The target is a BRCT domain-containing protein from a Flavobacteriaceae bacterium.

Target sequence: MNTKESLQGKAIVISGVFEKYSRKELKAIIGEGGGKASSSISKNTSFILAGDKMGPNKKLKAEELNIEMIGEEEFIKKYI

Starting antibody Fv, numbered sequentially along each chain: VH: QVQLQESGPGLVAPSQSLSITCTVSGFTRRFYDDNWVRQPPGKGLEWLGMIILVGFIRYNSALKSRLSISKDNSKSQVFLKMNSLHTDDTARYYCARWYYYDKDYWGQGTTLTVSS VL: DIVLTQSPASLSASVGETVTITCRASGNIGRRLAWYQQKQGKSPQLLVYYTSKLADGVPSRFSGSGSGTQYSLKINSLQPDDFGSYYCQHSNYSPITFGGGTKLEIK

Co-folded model of the target and the binder:
Amino acid sequence: MNTKESLQGKAIVISGVFEKYSRKELKAIIGEGGGKASSSISKNTSFILAGDKMGPNKKLKAEELNIEMIGEEEFIKKYI
Amino acid sequence: QVQLQESGPGLVAPSQSLSITCTVSGFTRRFYDDNWVRQPPGKGLEWLGMIILVGFIRYNSALKSRLSISKDNSKSQVFLKMNSLHTDDTARYYCARWYYYDKDYWGQGTTLTVSS
Amino acid sequence: DIVLTQSPASLSASVGETVTITCRASGNIGRRLAWYQQKQGKSPQLLVYYTSKLADGVPSRFSGSGSGTQYSLKINSLQPDDFGSYYCQHSNYSPITFGGGTKLEIK
């Protein structure tokens, strides 16, 4: 798919262990696209970039706030 | 169509340095990993290193002290430098661009012979 | 660094046979394993990624499986075009490594 959504202005929480990129690398990729990596989930969180072994507290909070969780492959295809 | 082409010196004496340029054309995505892989004659593939974004480079641990990877985005080029060559550095050297988990593009490789 | 051990190192088989090549990782790689095919004198080509997903254009007679540290590539109904070398490779943010390769020869 050639159409990409913009990361500009998006607040993204990175949680878990990923397949291709480290958390530090994903944080830099988000920044390059104009987004911000946040340390905690809030009502302002656009979505969670979720890897394996995501902590149960963050998962519960995401569900309570109805915040979308997407995996590394979907994130890259949609935004990168 | 995506094309990768390696350009290197062919023959180099021991203790000298290798410089190989990979030129990429036809690629339109913003993020990707550029990799260097070598294959000695009759042997298997050995990953040398990769460059992801400016400032993020991973190297083969055994070769790290001799390797340098860089790129020039304005020319769509990726560079491999290897110092202090030995005869067992003789190999075909490939550049490869890995896009997702499911897409890879390889050059046809360039042969380096390290000999007196 | 993760070491990938392939077996067998070489394998002879006839057209129409089914063969299995194995790859053992020195640690859990979370199914982040790919298989590459390399024909004589050619660049490697991706066959399988994430253990079992086929790359575009790869025939369904190729299949990958495994979890943890044990992975396999199965080739059903070997065709003449399948002979060559096969490499497993893990892909994650740590240094990438290839297995030692398996040379598949016509019997």

All structures and binding effects described here are computational predictions, not measurements.

## Design 1

Heavy F56V + light S91P vs. the baseline, our starting antibody: equivalent predicted binding. Heavy Phe56 in CDR-H2 lies against target Lys24, Glu25 and Ala28, while the smaller valine reaches only Glu25. Light position 91 gives up a marginal contact. New contacts elsewhere, with target Thr3 and Ile76, may compensate. The baseline stays.

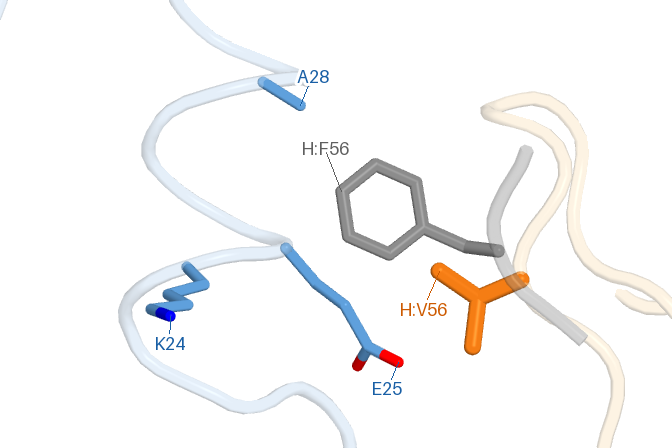
Heavy F56V beside target Lys24, Glu25 and Ala28, with the old side chain gray, the new one orange and target residues blue. Throughout, dashed lines are the polar contacts of just the one model drawn; some don't hold up in repeat predictions, and the text doesn't count them.

## Design 2

The likely effect of heavy R58I + Y100F is that binding gets weaker. Heavy Arg58 forms a salt bridge with target Glu25 and hydrogen-bonds to the Lys20 backbone, while heavy Tyr100 hydrogen-bonds to target Lys4. Neither replacement has a polar side chain to do this work, and the complex cannot be modelled confidently.

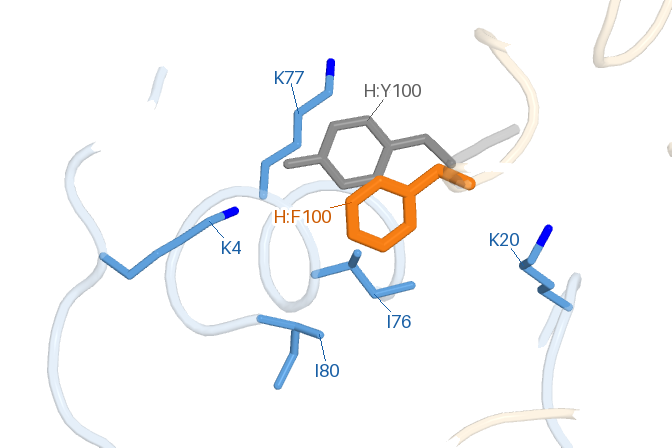
Heavy Y100F, laid onto the baseline pose, near target Lys4, Ile76 and Lys77.

## Design 3

Should heavy F56R + R58L be adopted, the target is expected to be held more weakly. Leucine cannot pair with target Glu25, and the arginine at heavy 56 puts a positive charge where a ring packed against target Lys24. No reliable pose emerges, so either could be responsible.

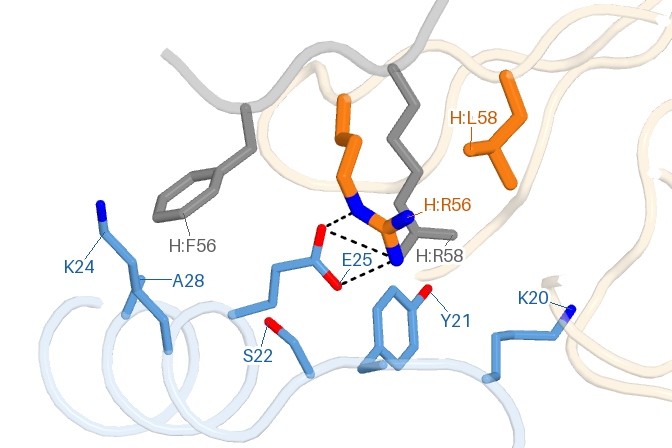
Heavy F56R + R58L near target Lys20, Lys24, Glu25 and Ala28.

## Design 4

Computed for heavy Y100L + light S91N + Y93Q: essentially unaltered binding. Heavy Leu100 gives up the hydrogen bond to target Lys4, but packs against Ile76 and Lys77 and bonds to Lys20 through its backbone. Light Gln93 keeps the tyrosine's packing on target Tyr21 and Ser22, adding hydrogen bonds to the Phe18 and Tyr21 backbone. Light Asn91 only grazes target Lys20. Neither tyrosine seems indispensable, but the baseline stays.

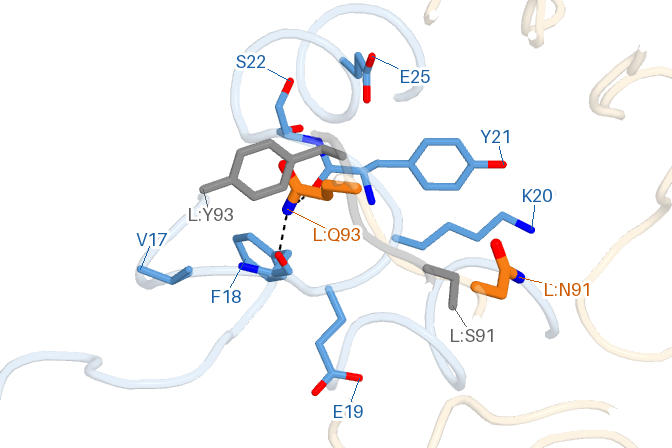
Light Y93Q + S91N near target Phe18, Lys20, Tyr21 and Ser22.

## Design 5

Heavy Y100D + Y101Q is worth a look, because it leaves predicted binding about where it was. Heavy Asp100 turns the hydrogen bond with target Lys4 into a salt bridge. Heavy Gln101 packs on target Glu73 and Ile76, losing the tyrosine's contacts with Lys20 and Glu72. Light Arg32 gains salt bridges to target Glu19 and Glu72. Gains and losses apparently cancel, and nothing is carried forward.

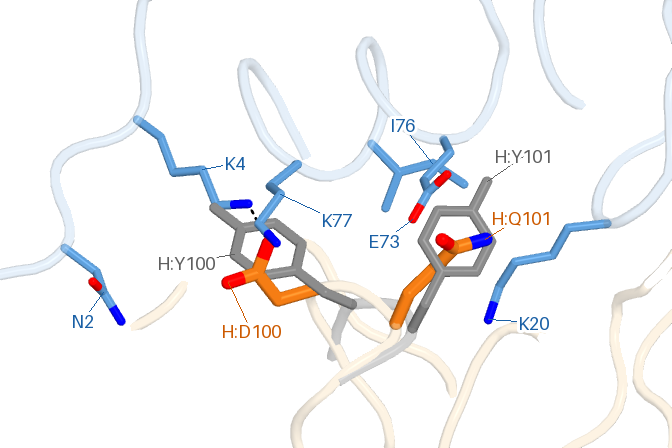
Heavy Y100D + Y101Q near target Lys4, Lys20, Glu73 and Ile76, with the old binder laid onto the new pose.

## Design 6

Heavy Y100T + light Y93H vs. the baseline: weaker predicted binding. Threonine is probably too short to reach target Lys4 as heavy Tyr100 does, and histidine offers target Tyr21 and Ser22 a smaller ring. Both positions have tolerated other replacements, however, and the uncertain pose leaves this result unexplained.

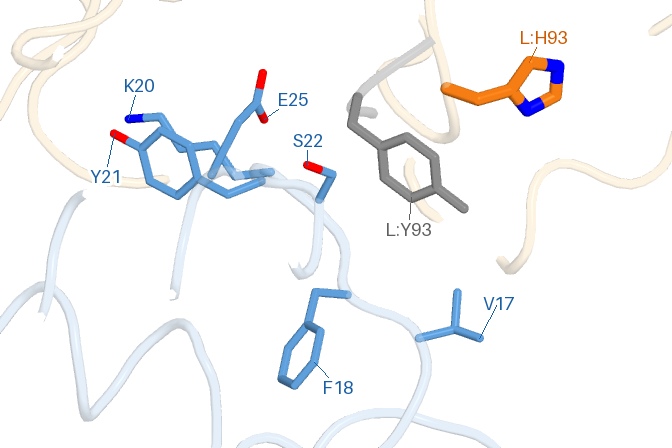
Light Y93H near target Phe18, Tyr21 and Ser22.

## Design 7

The likely effect of heavy R29F + D33Y is that binding gets weaker. Removing heavy Arg29 should relieve a like-charge encounter with target Lys4. Heavy Asp33, however, forms a salt bridge with target Lys20 and a hydrogen bond with Tyr21. A bulky, neutral tyrosine there is the more plausible liability, although the model finds no dependable arrangement to check.

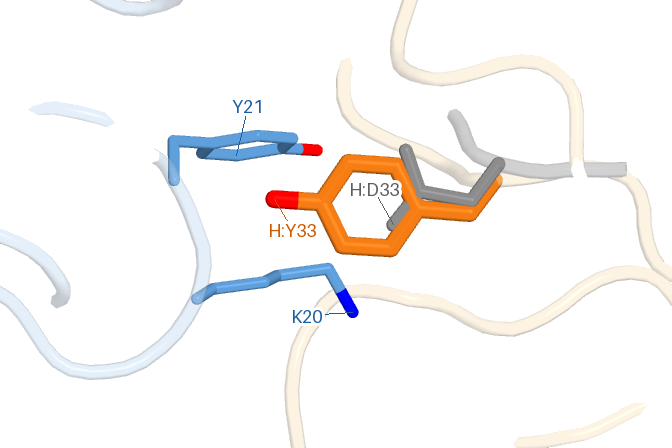
Heavy D33Y, laid onto the baseline pose, beside target Lys20 and Tyr21.

## Design 8

Should heavy L53A + F56S be adopted, the target is predicted to be held more weakly. Heavy Leu53 touches target Ile29, and heavy Phe56 covers Lys24, Glu25 and Ala28 on the same helix. Shrinking both probably removes too much nonpolar surface, and the binder's placement becomes uncertain.

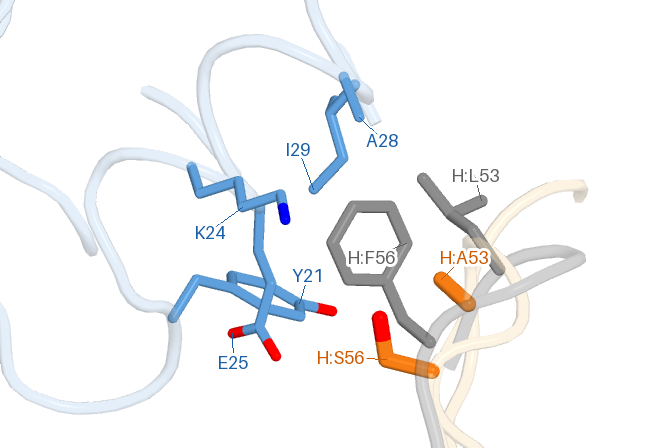
Heavy L53A + F56S facing target Lys24, Glu25, Ala28 and Ile29.

## Design 9

Computed for heavy Y100G + light G30S + Y50F: much tighter binding. Heavy Gly100 abandons target Lys4 and Lys77 and makes a backbone hydrogen bond to Lys20. Its neighbour, heavy Tyr99, now packs on target Ile80 and bonds to its backbone. Light Phe50, lacking the hydroxyl, leaves target Glu19 for Glu73. Light Ser30 brushes target Glu19, and light Arg32 gains packing on Lys20.

Glycine may let CDR-H3 settle more closely, but no substitution can be credited alone. All three enter the new baseline.

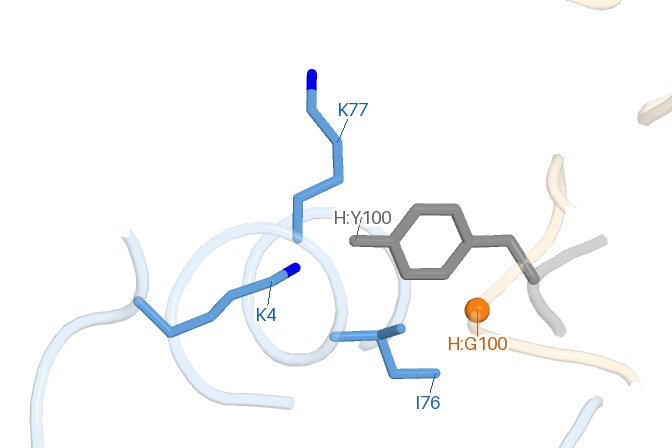
Heavy Y100G near target Lys4, Ile76 and Lys77.

## Design 10

Heavy R29Y + F31Y + R58V is worth a look, because it sharply impairs predicted binding. Heavy Arg29 has only slight contacts, but heavy Phe31 nestles against target Ile29, Glu32 and Ile80, where an added hydroxyl may fit poorly. Valine at heavy 58 also removes the salt bridge to target Glu25. Without a trustworthy pose, these costs cannot be separated.

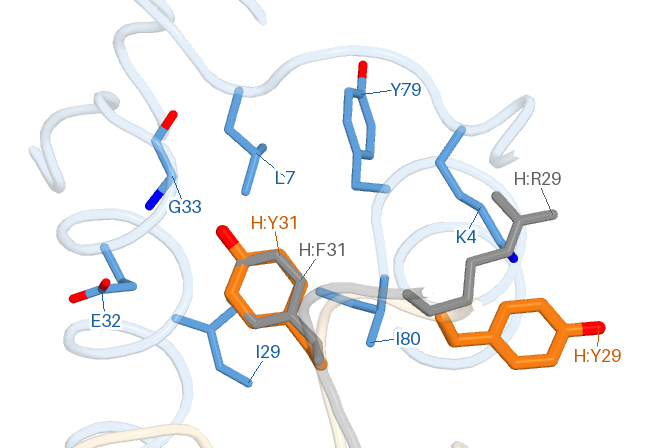
Heavy R29Y + F31Y near target Lys4, Ile29, Glu32 and Ile80.

## Design 11

Heavy R29W + light R32Y + K53Q vs. the baseline: weaker predicted binding. Heavy Trp29 gains packing on target Lys4. Light Tyr32 keeps contact with target Glu19 but loses Lys20, and light Gln53 forfeits the salt bridge to target Glu73. Heavy Tyr99 and Gly100 also lose their hydrogen bonds. Positive charge on the light chain probably suits this acidic patch.

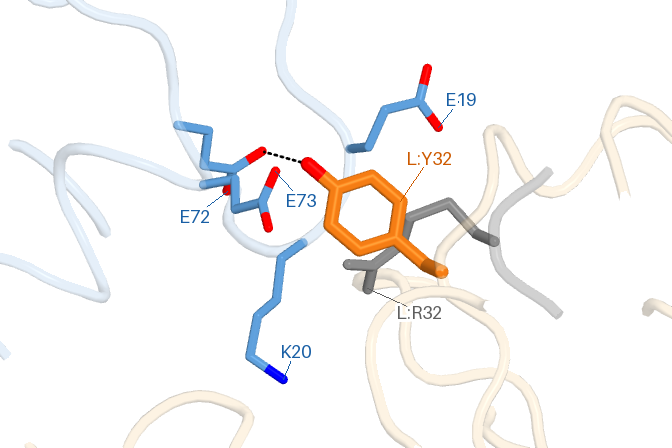
Light R32Y near target Glu19, Lys20, Glu72 and Glu73.

## Design 12

The likely effect of heavy L53M + light I96V is that binding gets stronger. Neither position touches the target consistently, before or after, and light Arg32 even loses its packing on target Lys20. The contacts do not explain the gain. Both substitutions join the baseline.

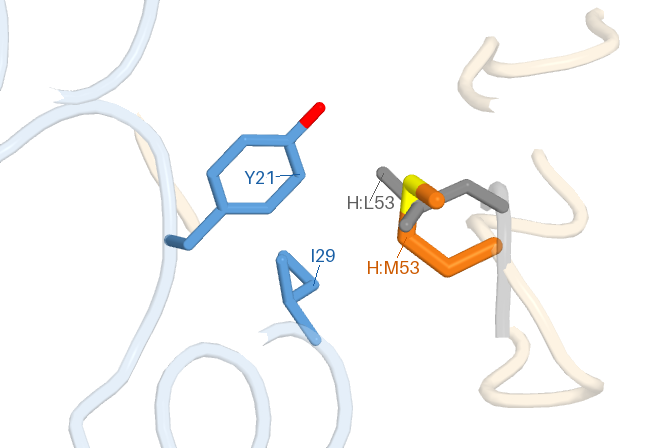
Heavy L53M near target Tyr21 and Ile29.

## Design 13

Should heavy F31D + Y101F + light K53Q be adopted, the target is expected to be held far more weakly. Aspartate at heavy 31 puts a negative charge where a ring met target Ile29, Ile80 and the acidic Glu32, a likely mismatch. Heavy 101 loses its hydroxyl, and light 53 the charge that pairs with target Glu73. The modelled complex is too uncertain to apportion the loss.

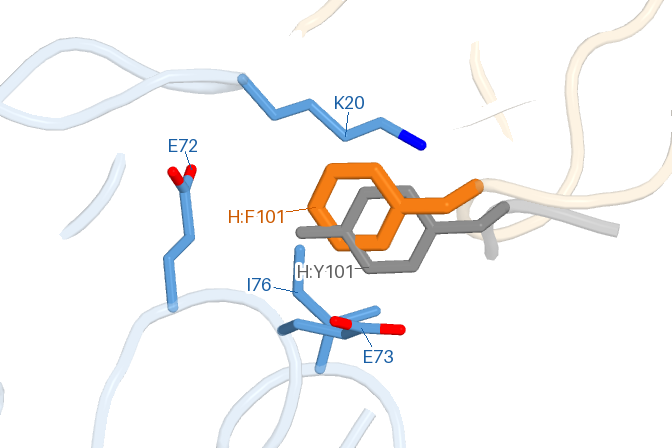
Heavy Y101F near target Lys20, Glu72, Glu73 and Ile76.

## Design 14

Computed for heavy R30K + V54F + Y99H: weaker binding. Heavy Lys30 keeps the arginine's hydrogen bond to the target Glu32 backbone but not its salt bridge. Heavy His99 keeps the bond to the target Ile80 backbone but loses the packing. Heavy Phe54 extends valine's contact with target Glu32 to Ala28 and Ile29, yet the wider coverage does not rescue the combination.

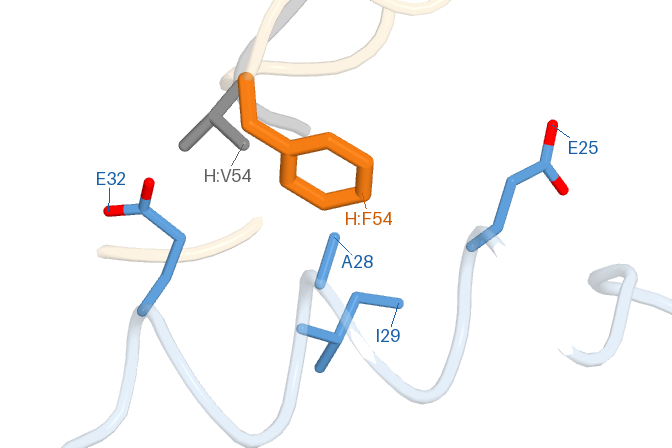
Heavy V54F beside target Ala28, Ile29 and Glu32.

## Design 15

Heavy M53L + light P95S is worth a look, because it improves predicted binding. The restored heavy Leu53 only skims target Glu32, and light 95 makes no lasting contact as either residue. Replacing proline could relax CDR-L3, but the contacts offer no clear explanation. This becomes the baseline, and shows that the earlier methionine is dispensable here.

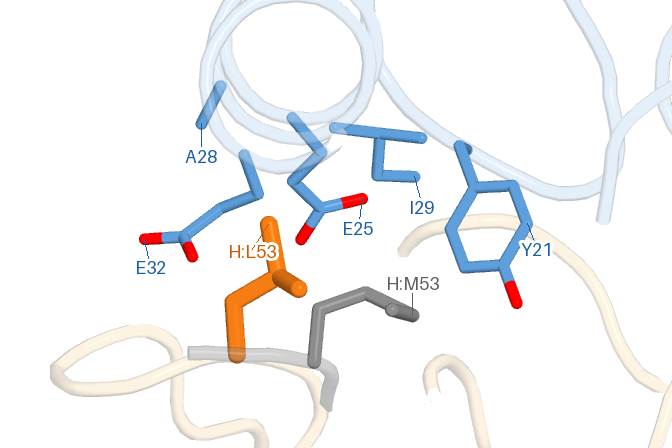
Heavy M53L near target Ala28, Ile29 and Glu32.

## Design 16

Light S91E + S94R vs. the baseline: equivalent predicted binding. Neither serine engages the target steadily, nor does the new arginine. Light Glu91 forms a salt bridge with target Lys20, while heavy Gly100 loses its hydrogen bond to that lysine. One partner seems to displace the other, and the baseline stays.

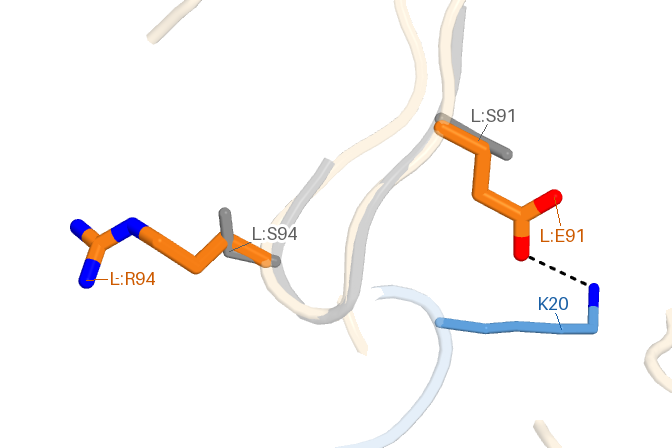
Light S91E + S94R with target Lys20.

## Design 17

The likely effect of heavy F31L + Y101F is that binding gets much weaker. Heavy Leu31 still touches target Ile29 and Ile80 but misses Glu32, and heavy Arg29 loses a hydrogen bond to the target Asn2 backbone. Heavy Phe101 retains the tyrosine's packing on target Lys20, Glu73 and Ile76. This points toward position 31, although the missing hydroxyl may also matter.

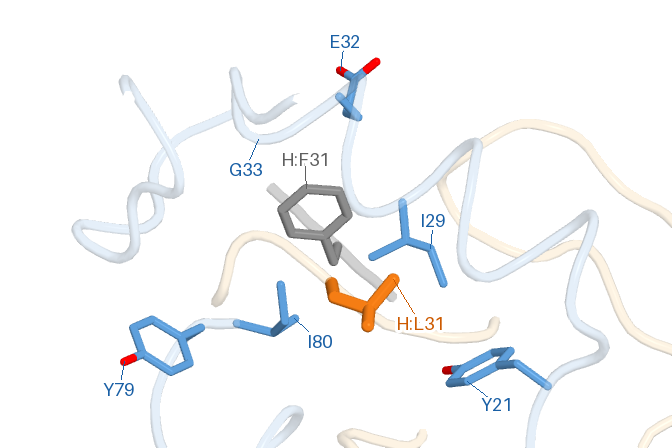
Heavy F31L near target Ile29, Glu32 and Ile80.

## Design 18

Should light Y49N + S91E be adopted, the target is predicted to be held more weakly. Light Glu91 again gains target Lys20 as heavy Gly100 loses it. This time, heavy Tyr99 also loses its bond to target Ile80, and light Lys53 its salt bridge to Glu73. Light Tyr49, a framework residue, has no stable target contact but may support the neighbouring loops.

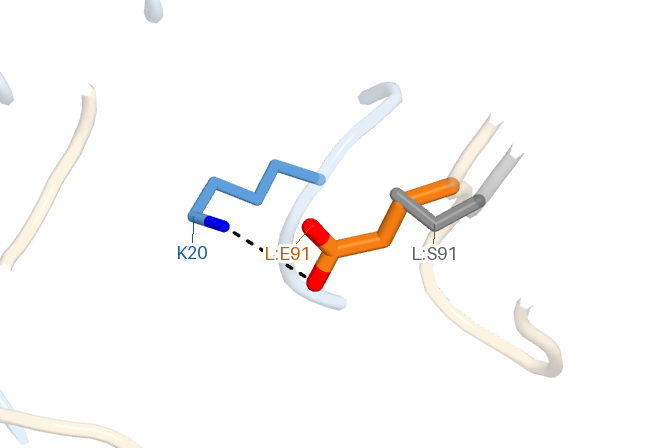
Light S91E beside target Lys20.

## The resulting antibody

The best overall is design 15, with a confidently modelled interface and much stronger predicted binding than the start. It carries heavy Y100G and light G30S + Y50F + P95S + I96V.

Final sequence: VH: QVQLQESGPGLVAPSQSLSITCTVSGFTRRFYDDNWVRQPPGKGLEWLGMIILVGFIRYNSALKSRLSISKDNSKSQVFLKMNSLHTDDTARYYCARWYGYDKDYWGQGTTLTVSS VL: DIVLTQSPASLSASVGETVTITCRASGNISRRLAWYQQKQGKSPQLLVYFTSKLADGVPSRFSGSGSGTQYSLKINSLQPDDFGSYYCQHSNYSSVTFGGGTKLEIK

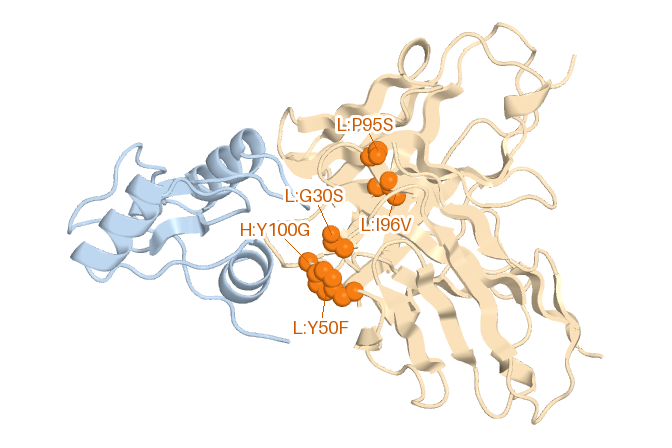
The final complex, with the target pale blue, the binder pale orange and side chains that differ from the start as orange spheres.

## What this target wants

The predictions favor polar partners around target Lys20, Tyr21 and Glu25: an acid at heavy 33, arginine at heavy 58, and a backbone hydrogen bond from heavy 100, where glycine serves well. They also favor positive side chains at light 32 and 53, facing target Glu19 and Glu73, and arginine at heavy 30 beside target Glu32.

Aromatic packing supplies much of the rest. Heavy Phe31 meets target Ile29 and Ile80, heavy Tyr99 covers Ile80, and heavy Tyr101 and light Phe50 lie against Glu73. Heavy Phe56 and light Tyr93 pack around target Tyr21 to Ala28, though each tolerates some change.

Because substitutions always come in groups, the cautions are inferences. The predictions argue against replacing heavy Phe31, even conservatively, against neutralizing heavy Asp33, heavy Arg58 or light Lys53, and against shrinking heavy 53 and 56 together. An extra acid aimed at target Lys20 brings no predicted gain, apparently because it displaces an existing bond.